# Fitting a nanobody to the helical face of a RelE/ParE toxin

On this type II toxin-antitoxin system toxin from Nisaea, a member of the RelE/ParE family, arginines and glutamates lie beside exposed leucines and a phenylalanine. A binder must cover the hydrophobic side chains without leaving their charged neighbours buried and unpaired.

Target sequence: MKWRLEIDARAAKELRTFPADIKARILRIGELLTEFGPENVGQPHVRHLKDKLWEIRASGRDGIGRALYFITEGRRIVILSVFIKKTRKAPDRETAKAIKRMLDHG

Starting nanobody: QVQLVESGGGLVQPGGSLRLSCVASGFTIDGYMMNWFRQAPGKEREFVAGVVTDDGMMYYADSVKGRFTVSRDDAKNTVYLQMNSLKPEDTGVYYCKRKRMFTSDELWGQGTQVTVSS

Structure prediction before any mutation:
């Protein structure tokens, strides 16, 4: 059964405003997750944050793109929020946003 | 005209080695993800190893890390899977797959049988 990448509609809206190179790198890592399976893709592309929450990290010319995602039933990988920060830590507000959205995807 | 043909499978004892080849015809492998999957009887296909030819990054399932190596020869338009320290659980049909990123465009080979048995 094939892995499937889904993007929360609100995260898709957020992603639309990203620089093209960062957006492309996030989507490329999403393709790796679906093709190889999330257990077979690790650092530097992704890291575990807390509980069910994971992070895609995509370096670009003008910052580091971050996409918070979780893995759920039916081999689904759901991107919950995306943002660009110049630091390595995910902001508490972006993490809280992703957790809230996660509840919508069950 | 566009196809992938795997070869190099066979019967081997535990601890042995095999080298699989995947020859591409009708296209060049550059620009694709070129992957190996395997399927044991009664089980779903599972990822084994692959290379993203754009940047040369190579990926391996945890069960084969350190034992299997994926490689390519652009002049022969071929992707290889070197399988060392083979175990009975490596038994299955090994498939080569071409995938174009960001599309549903994928191509499978016919598969080659690998059997690891005493």
């Amino acid at each position: 059964m094939k892995w499937r990448l889904e993007i929360d509609a609100r995260a898709a809206k957020e992603l639309r405003t990203f620089p093209a190179d960062i957006k492309a790198r996030i989507l490329r890592i999403g393709e790796l997750l679906t093709e190889f399976g999330p257990e077979n893709v690790g650092q530097p592309h992704v890291r575990h944050l807390k509980d069910k929450l994971w992070e895609i990290r995509a370096s670009g010319r003008d910052g580091i793109g971050r996409a918070l995602y979780f893995i759920t039933e039916g081999r689904r990988i759901v991107i919950l929020s995306v943002f660009i920060k110049k630091t390595r830590k995910a902001p508490d507000r972006e993490t809280a946003k992703a957790i809230k959205r996660m509840l919508d995807h069950g | 005209q566009v196809q992938l043909v795997e070869s190099g499978g066979g019967l081997v004892q535990p601890g042995g080695s095999l080298r699989l080849s995947c020859v591409a015809s009708g296209f060049t492998i550059d620009g694709y993800m070129m992957n190996w999957f395997r399927q044991a009887p009664g089980k779903e296909r599972e990822f084994v190893a692959g290379v993203v030819t754009d940047d040369g990054m190579m990926y391996y399932a945890d069960s084969v890390k350190g034992r299997f190596t994926v490689s390519r020869d652009d002049a022969k338009n071929t992707v290889y899977l070197q399988m060392n320290s083979l175990k009975p659980e490596d038994t299955g049909v090994y498939y080569c797959k071409r995938k174009r990123m960001f599309t549903s465009d994928e191509l499978w080979g016919q598969g080659t049988q690998v059997t690891v048995s005493s």

All structures and effects described here came from computational prediction of the interface, not from measurement. Nanobody positions are numbered sequentially, and each variant was compared with the working design, the best found up to that point.

At the start, the nanobody's D54 and D55 formed salt bridges with target R28, while its N35 and K97 engaged target E35. Nanobody M33, F47 and Y59 gathered around target F36.

## N35Y and D54P

Together, N35Y and D54P were predicted to impair binding severely. Binder N35 in CDR1 had hydrogen-bonded to target E35, and D54 in CDR2 had paired with target R28. No reliable pose emerged, so tyrosine's bulk and proline's rigidity and lack of charge were all possible causes.

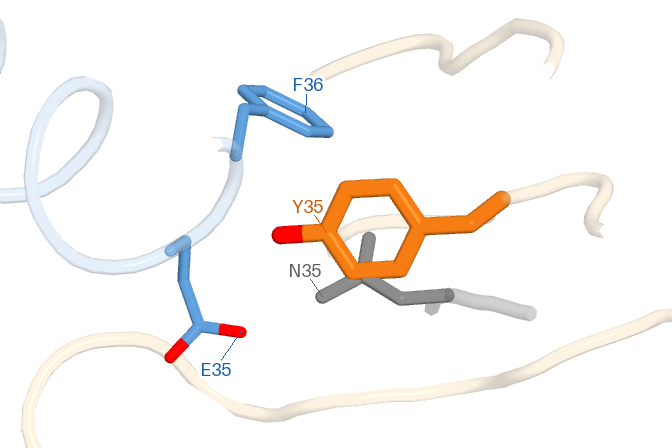
N35Y beside target E35 and F36, with the old side chain gray, the new one orange and target residues blue. Dashes in these pictures mark polar contacts in a single prediction; some don't hold up in repeat predictions, and the text doesn't count them.

## F102Q

F102Q ranked worse. In CDR3, the phenylalanine had lain against target L27, R28 and E31, with its backbone hydrogen-bonded to E31. The glutamine variant could not be placed with confidence, suggesting that the starting arrangement relied on the ring's packing.

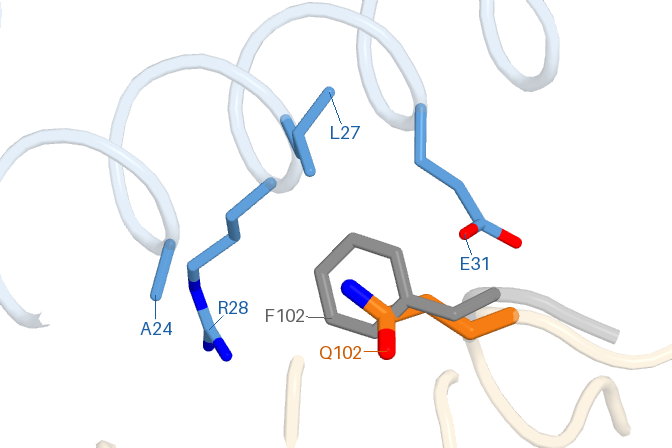
F102Q near target A24, L27, R28 and E31.

## M57L and S104D

Combining M57L with S104D was predicted to be strongly deleterious. Binder M57 in CDR2 had only grazed target H45, and S104 in CDR3 had no lasting contact. These sparse contacts did not explain why the pose became uncertain.

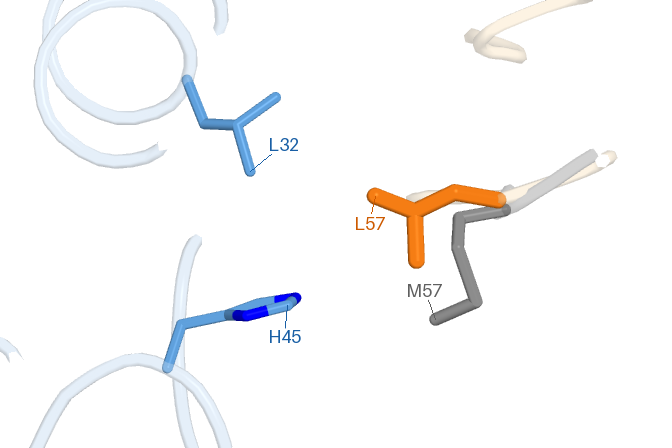
M57L, laid onto the earlier pose, near target L32 and H45.

## D54H

On its own, D54H was predicted to impair binding, and it gave no dependable pose. Histidine cannot supply the negative charge that aspartate offered target R28, so losing that salt bridge was the likely cost.

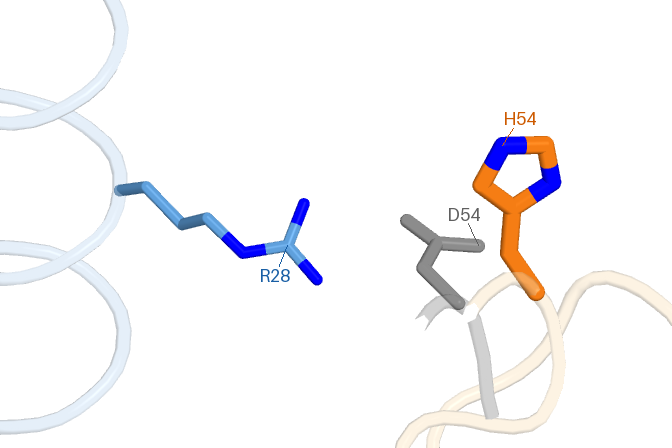
D54H beside target R28.

## K97G and F102N

The CDR3 pair K97G and F102N ranked far worse, with no settled placement. Glycine removed the side chain that had formed a salt bridge with target E35, and asparagine removed the ring from target L27, R28 and E31. Either loss could have mattered.

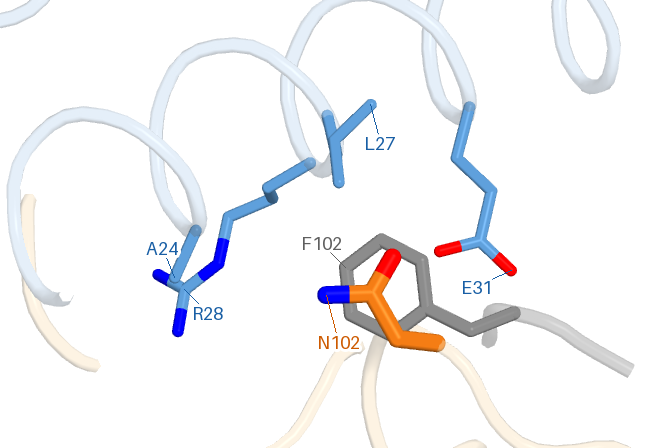
F102N near target A24, L27, R28 and E31.

## M33I

M33I was predicted to be neutral and was not kept. Like methionine, isoleucine rested on target E35 and F36. Binder N35 and V52 gained packing on F36, while other contacts lapsed, including binder Y59 with target L32. These gains and losses apparently balanced.

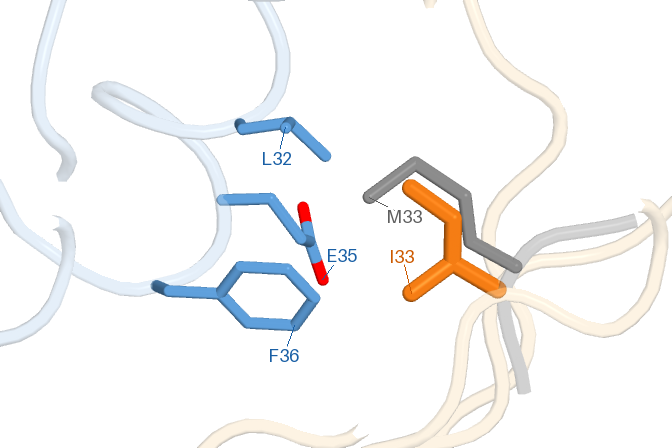
M33I near target L32, E35 and F36.

## D54S and F102I

Predicted binding was greatly impaired by D54S with F102I, and the pose was unresolved. Serine gave up a charge partner for target R28. Isoleucine stayed hydrophobic but lacked the flat ring that had covered the same arginine, so both replacements may have loosened one region.

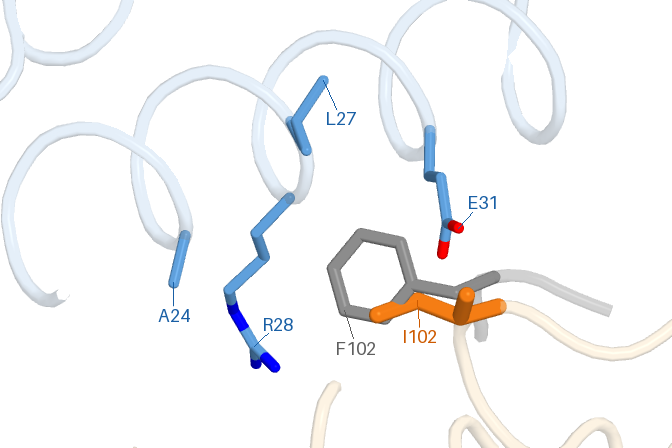
F102I near target A24, L27, R28 and E31.

## D54K, D55K, F102W and E106N

The variant carrying D54K, D55K, F102W and E106N ranked much worse and had no credible pose. Two lysines replaced the partners of target R28, plausibly turning attraction into repulsion. Binder E106 also gave up the charge that had paired with target K2, so the larger ring at 102 could not be judged separately.

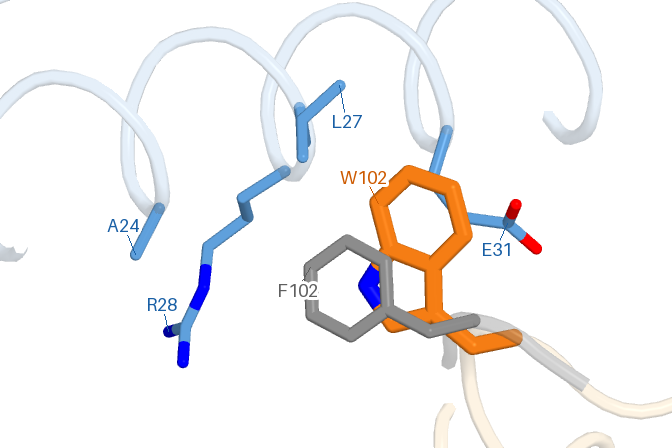
F102W near target A24, L27, R28 and E31.

## Y59S

Y59S was predicted to improve binding and became the working design. The CDR2 tyrosine had contacted target L32, F36 and H45, hydrogen-bonding to the histidine. Serine still touched F36 and instead bonded to the backbone of target N40, while binder M57 settled against L32. In this setting, a small hydroxyl side chain seemed to suffice when a neighbour covered the leucine.

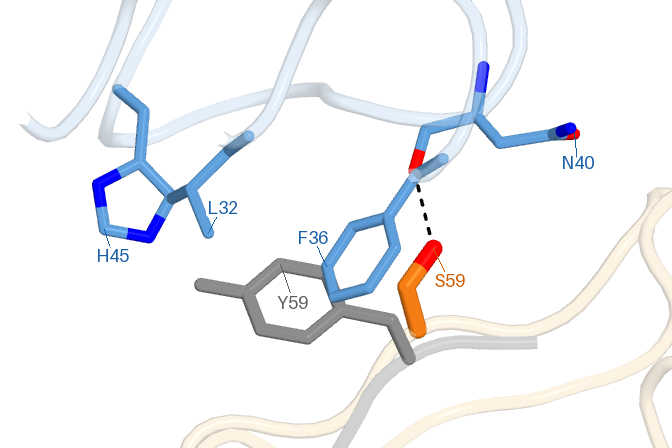
Y59S among target L32, F36, N40 and H45.

## V52I and S59Y

V52I with the reversion S59Y ranked far worse. Binder V52 in CDR2 had only brushed target R28, L32 and F36, whereas isoleucine pressed on R28. Tyrosine regained L32 but gave up the bond to target N40 without recovering the one to H45. Binder M101 also left L32, so the added packing may not have repaid the losses.

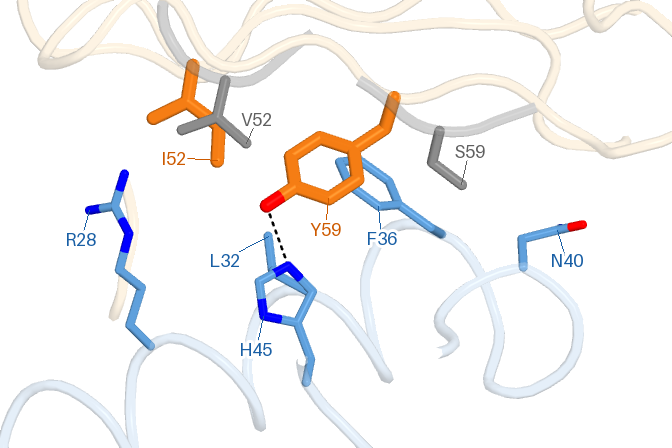
V52I and S59Y near target R28, L32, F36, N40 and H45.

## V52F

V52F alone was predicted to be highly deleterious. No trustworthy pose replaced valine's light contacts with target R28, L32 and F36. The ring may have been too large for the way this working design sat on the helix.

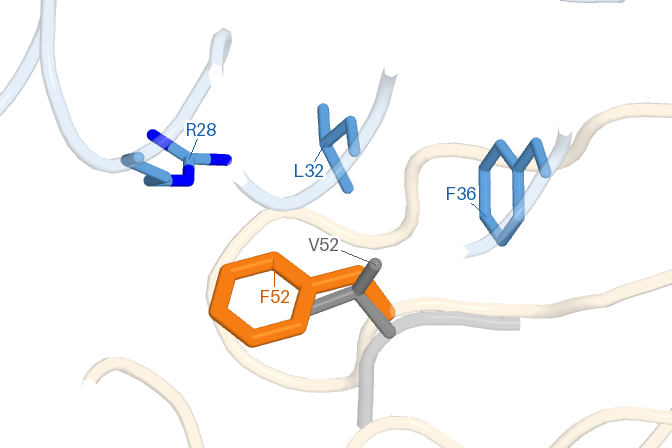
V52F near target R28, L32 and F36.

## M33Q, G50L, D55E and F102H

A large impairment of binding was predicted for M33Q, G50L, D55E and F102H together. Polar groups replaced hydrophobic ones beside target F36 and L27, leucine added bulk where glycine had skimmed F36, and the acid facing R28 grew longer. Without a firm pose, their effects could not be separated.

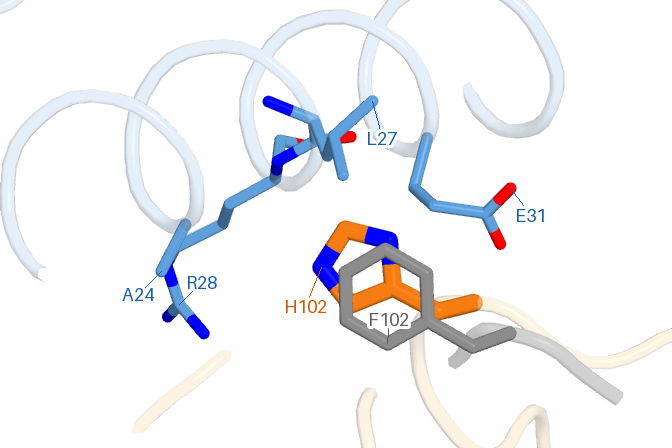
F102H, laid onto the earlier pose, near target A24, L27, R28 and E31.

## V52F, M58D, S59Y and R100K

V52F, M58D, S59Y and R100K jointly ranked better, and all were carried forward. The nanobody shifted, with F52 now lying across target R28, E31 and L32, and Y59 covering L32 and F36. Binder D58 made a backbone hydrogen bond to target H45 where methionine had made no steady contact. Neither residue at 100 engaged the target consistently.

Binder D55 added a salt bridge to target R25, M33 moved from target E35 and F36 to E31, and binder N35 lost its bond to E35. The shift probably accommodated the ring that had fared poorly alone, though no single replacement could be credited.

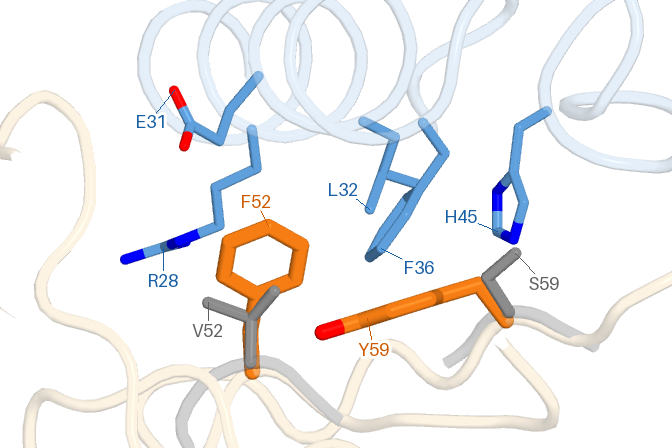
V52F and S59Y, with the old binder laid onto the new pose, near target R28, E31, L32, F36 and H45.

## D30R and F52M

D30R with F52M was predicted to impair binding sharply. Position 30 in CDR1 made no stable contact with either charge. Methionine at 52 kept target R28 and L32 but lost E31, and binder M101 left target L27. A flexible chain may have filled this space less well than a ring, although the charge reversal could also have contributed.

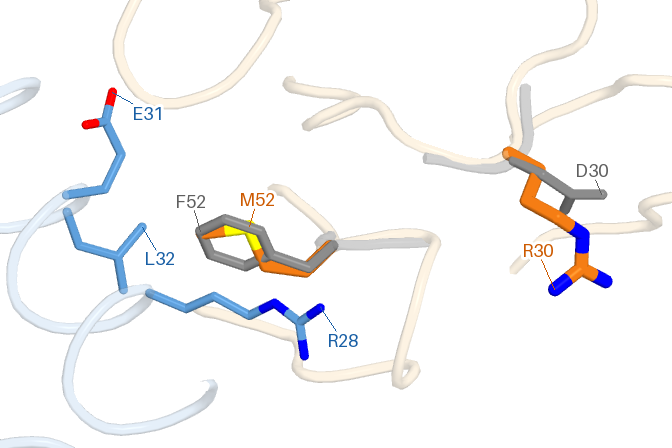
F52M and D30R, with target R28, E31 and L32.

## M57L and F102Q

Paired, M57L and F102Q were predicted to be beneficial and entered the working design. Binder M57 had by now spread over target R25, R28, I29, L32 and H45, and leucine kept only R25 and H45. Glutamine traded phenylalanine's packing on target L27 and E31 for a backbone hydrogen bond to E31, while binder K99 lost its salt bridge to that glutamate.

The thinner contacts did not explain the gain. Both replacements had appeared in lower-ranking variants, so their value seemed to depend on context. With F52 now covering target R28 and E31, the ring at 102 may have become dispensable.

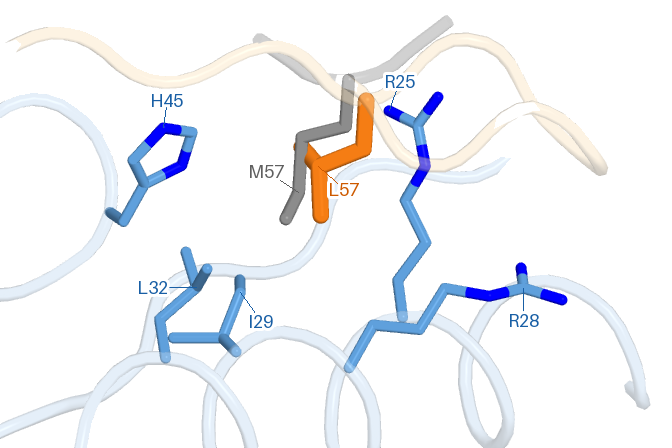
M57L among target R25, R28, I29, L32 and H45.

## M33H and D55W

M33H plus D55W ranked far worse and left the pose undetermined. Binder M33 had rested on target E31, and D55 had bridged target R25 and R28 while hydrogen-bonding to R25 through the backbone. Tryptophan could not replace that charge pairing, a plausible cause, though histidine's share was unknown.

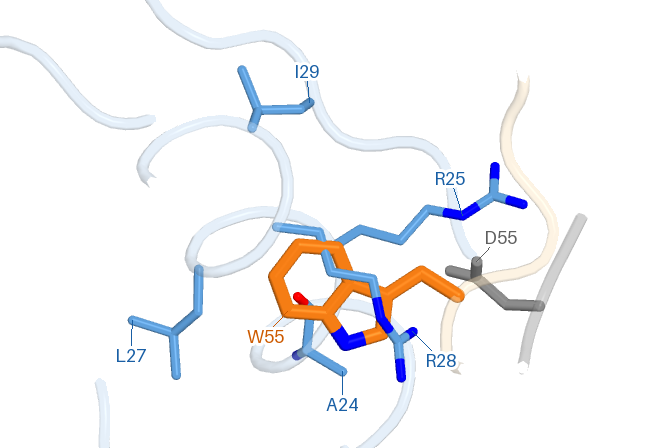
D55W, laid onto the earlier pose, near target A24, R25, L27, R28 and I29.

## D58I and K100R

D58I and K100R together were predicted to be severely deleterious, with no convincing pose. Binder D58 had reached target H45 only by a backbone bond, and K100 had no persistent contact. Direct contacts explained little here, though the β-branched isoleucine might have altered the shape of CDR2.

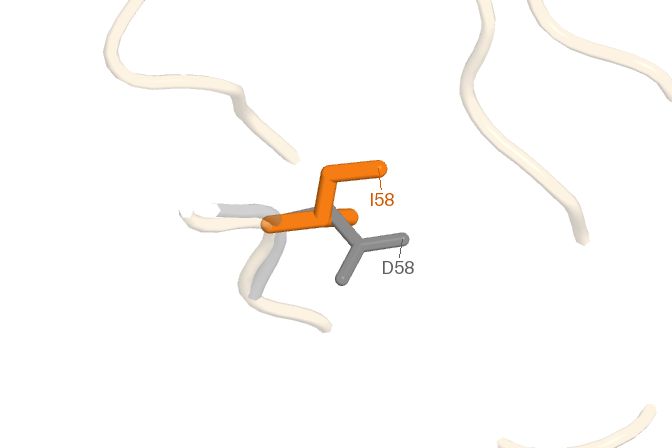
D58I laid onto the earlier pose, with no target residue close enough to draw.

## D54G, L57Y, Y59S and Q102N

The combination of D54G, L57Y, Y59S and Q102N ranked much worse. In a shifted pose, Y57 left target R25, contacted L32, F36, V41 and H45, and bonded to the backbone of G42. Binder S59 again reached target F36 and N40, and N102 kept the backbone bond to target E31. However, glycine abandoned the salt bridge to target R28, and binder F52 lost target E31 and L32. The new loop contacts apparently did not offset the poorer hold on the helix.

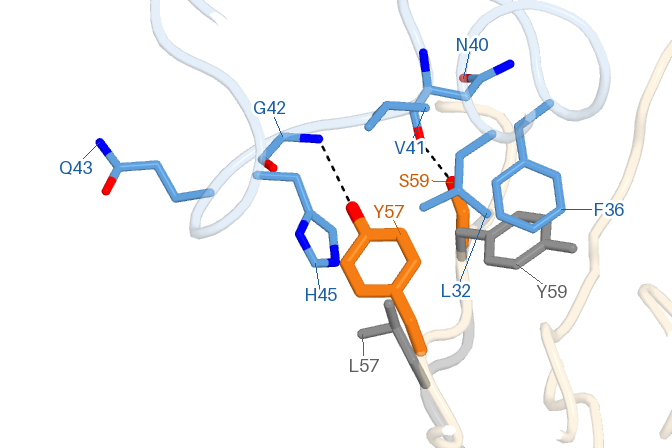
L57Y and Y59S, with the old binder laid onto the new pose, near target L32, F36, N40, V41, G42, Q43 and H45.

## M33W

M33W was predicted to impair binding heavily and yielded no clear pose. Methionine had fitted against target E31, and the rigid indole was probably too bulky for that space.

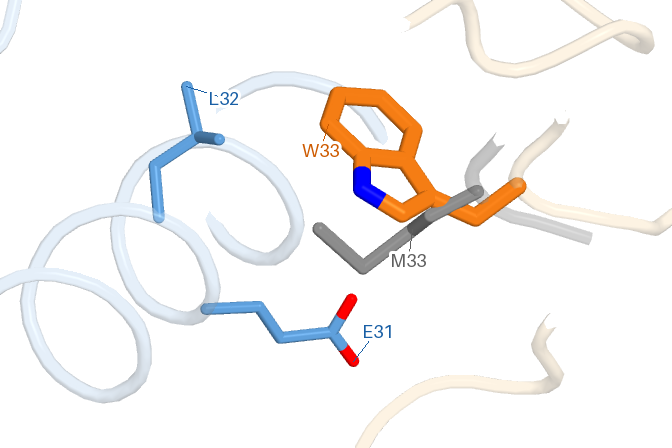
M33W near target E31 and L32.

## The final design and what the target favors

The best design overall carried V52F, M57L, M58D, R100K and F102Q, with position 59 back at tyrosine. It ranked far better than the start, and its predicted interface was moderately confident.

Final nanobody: QVQLVESGGGLVQPGGSLRLSCVASGFTIDGYMMNWFRQAPGKEREFVAGVFTDDGLDYYADSVKGRFTVSRDDAKNTVYLQMNSLKPEDTGVYYCKRKKMQTSDELWGQGTQVTVSS

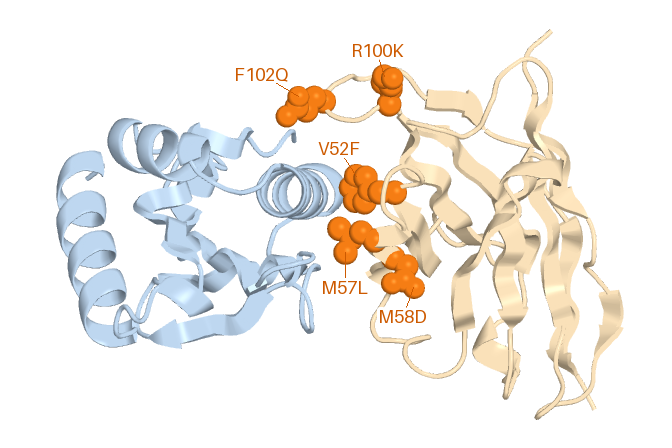
The final complex, with the target pale blue, the binder pale orange and side chains that differ from the start as orange spheres.

The predictions favored complementary charges along the helix: binder aspartates at 54 and 55 for target R28, with D55 also reaching R25, and lysines at 97 and 99 for target E35. Between them, binder F52 and M101 covered target L27, R28, E31 and L32, while F47 and Y59 met target F36. Binder L57 packed against target R25 and H45, and D58 and Q102 made backbone bonds to target H45 and E31, respectively.

They argued against removing the acid at 54 or putting tryptophan at 33, where a medium-sized hydrophobic side chain suited. Every variant that changed D55 also ranked worse, though always with other replacements. Preferences at 52, 57, 59 and 102 appeared to depend on the pose and neighbouring residues, so these positions are best chosen together.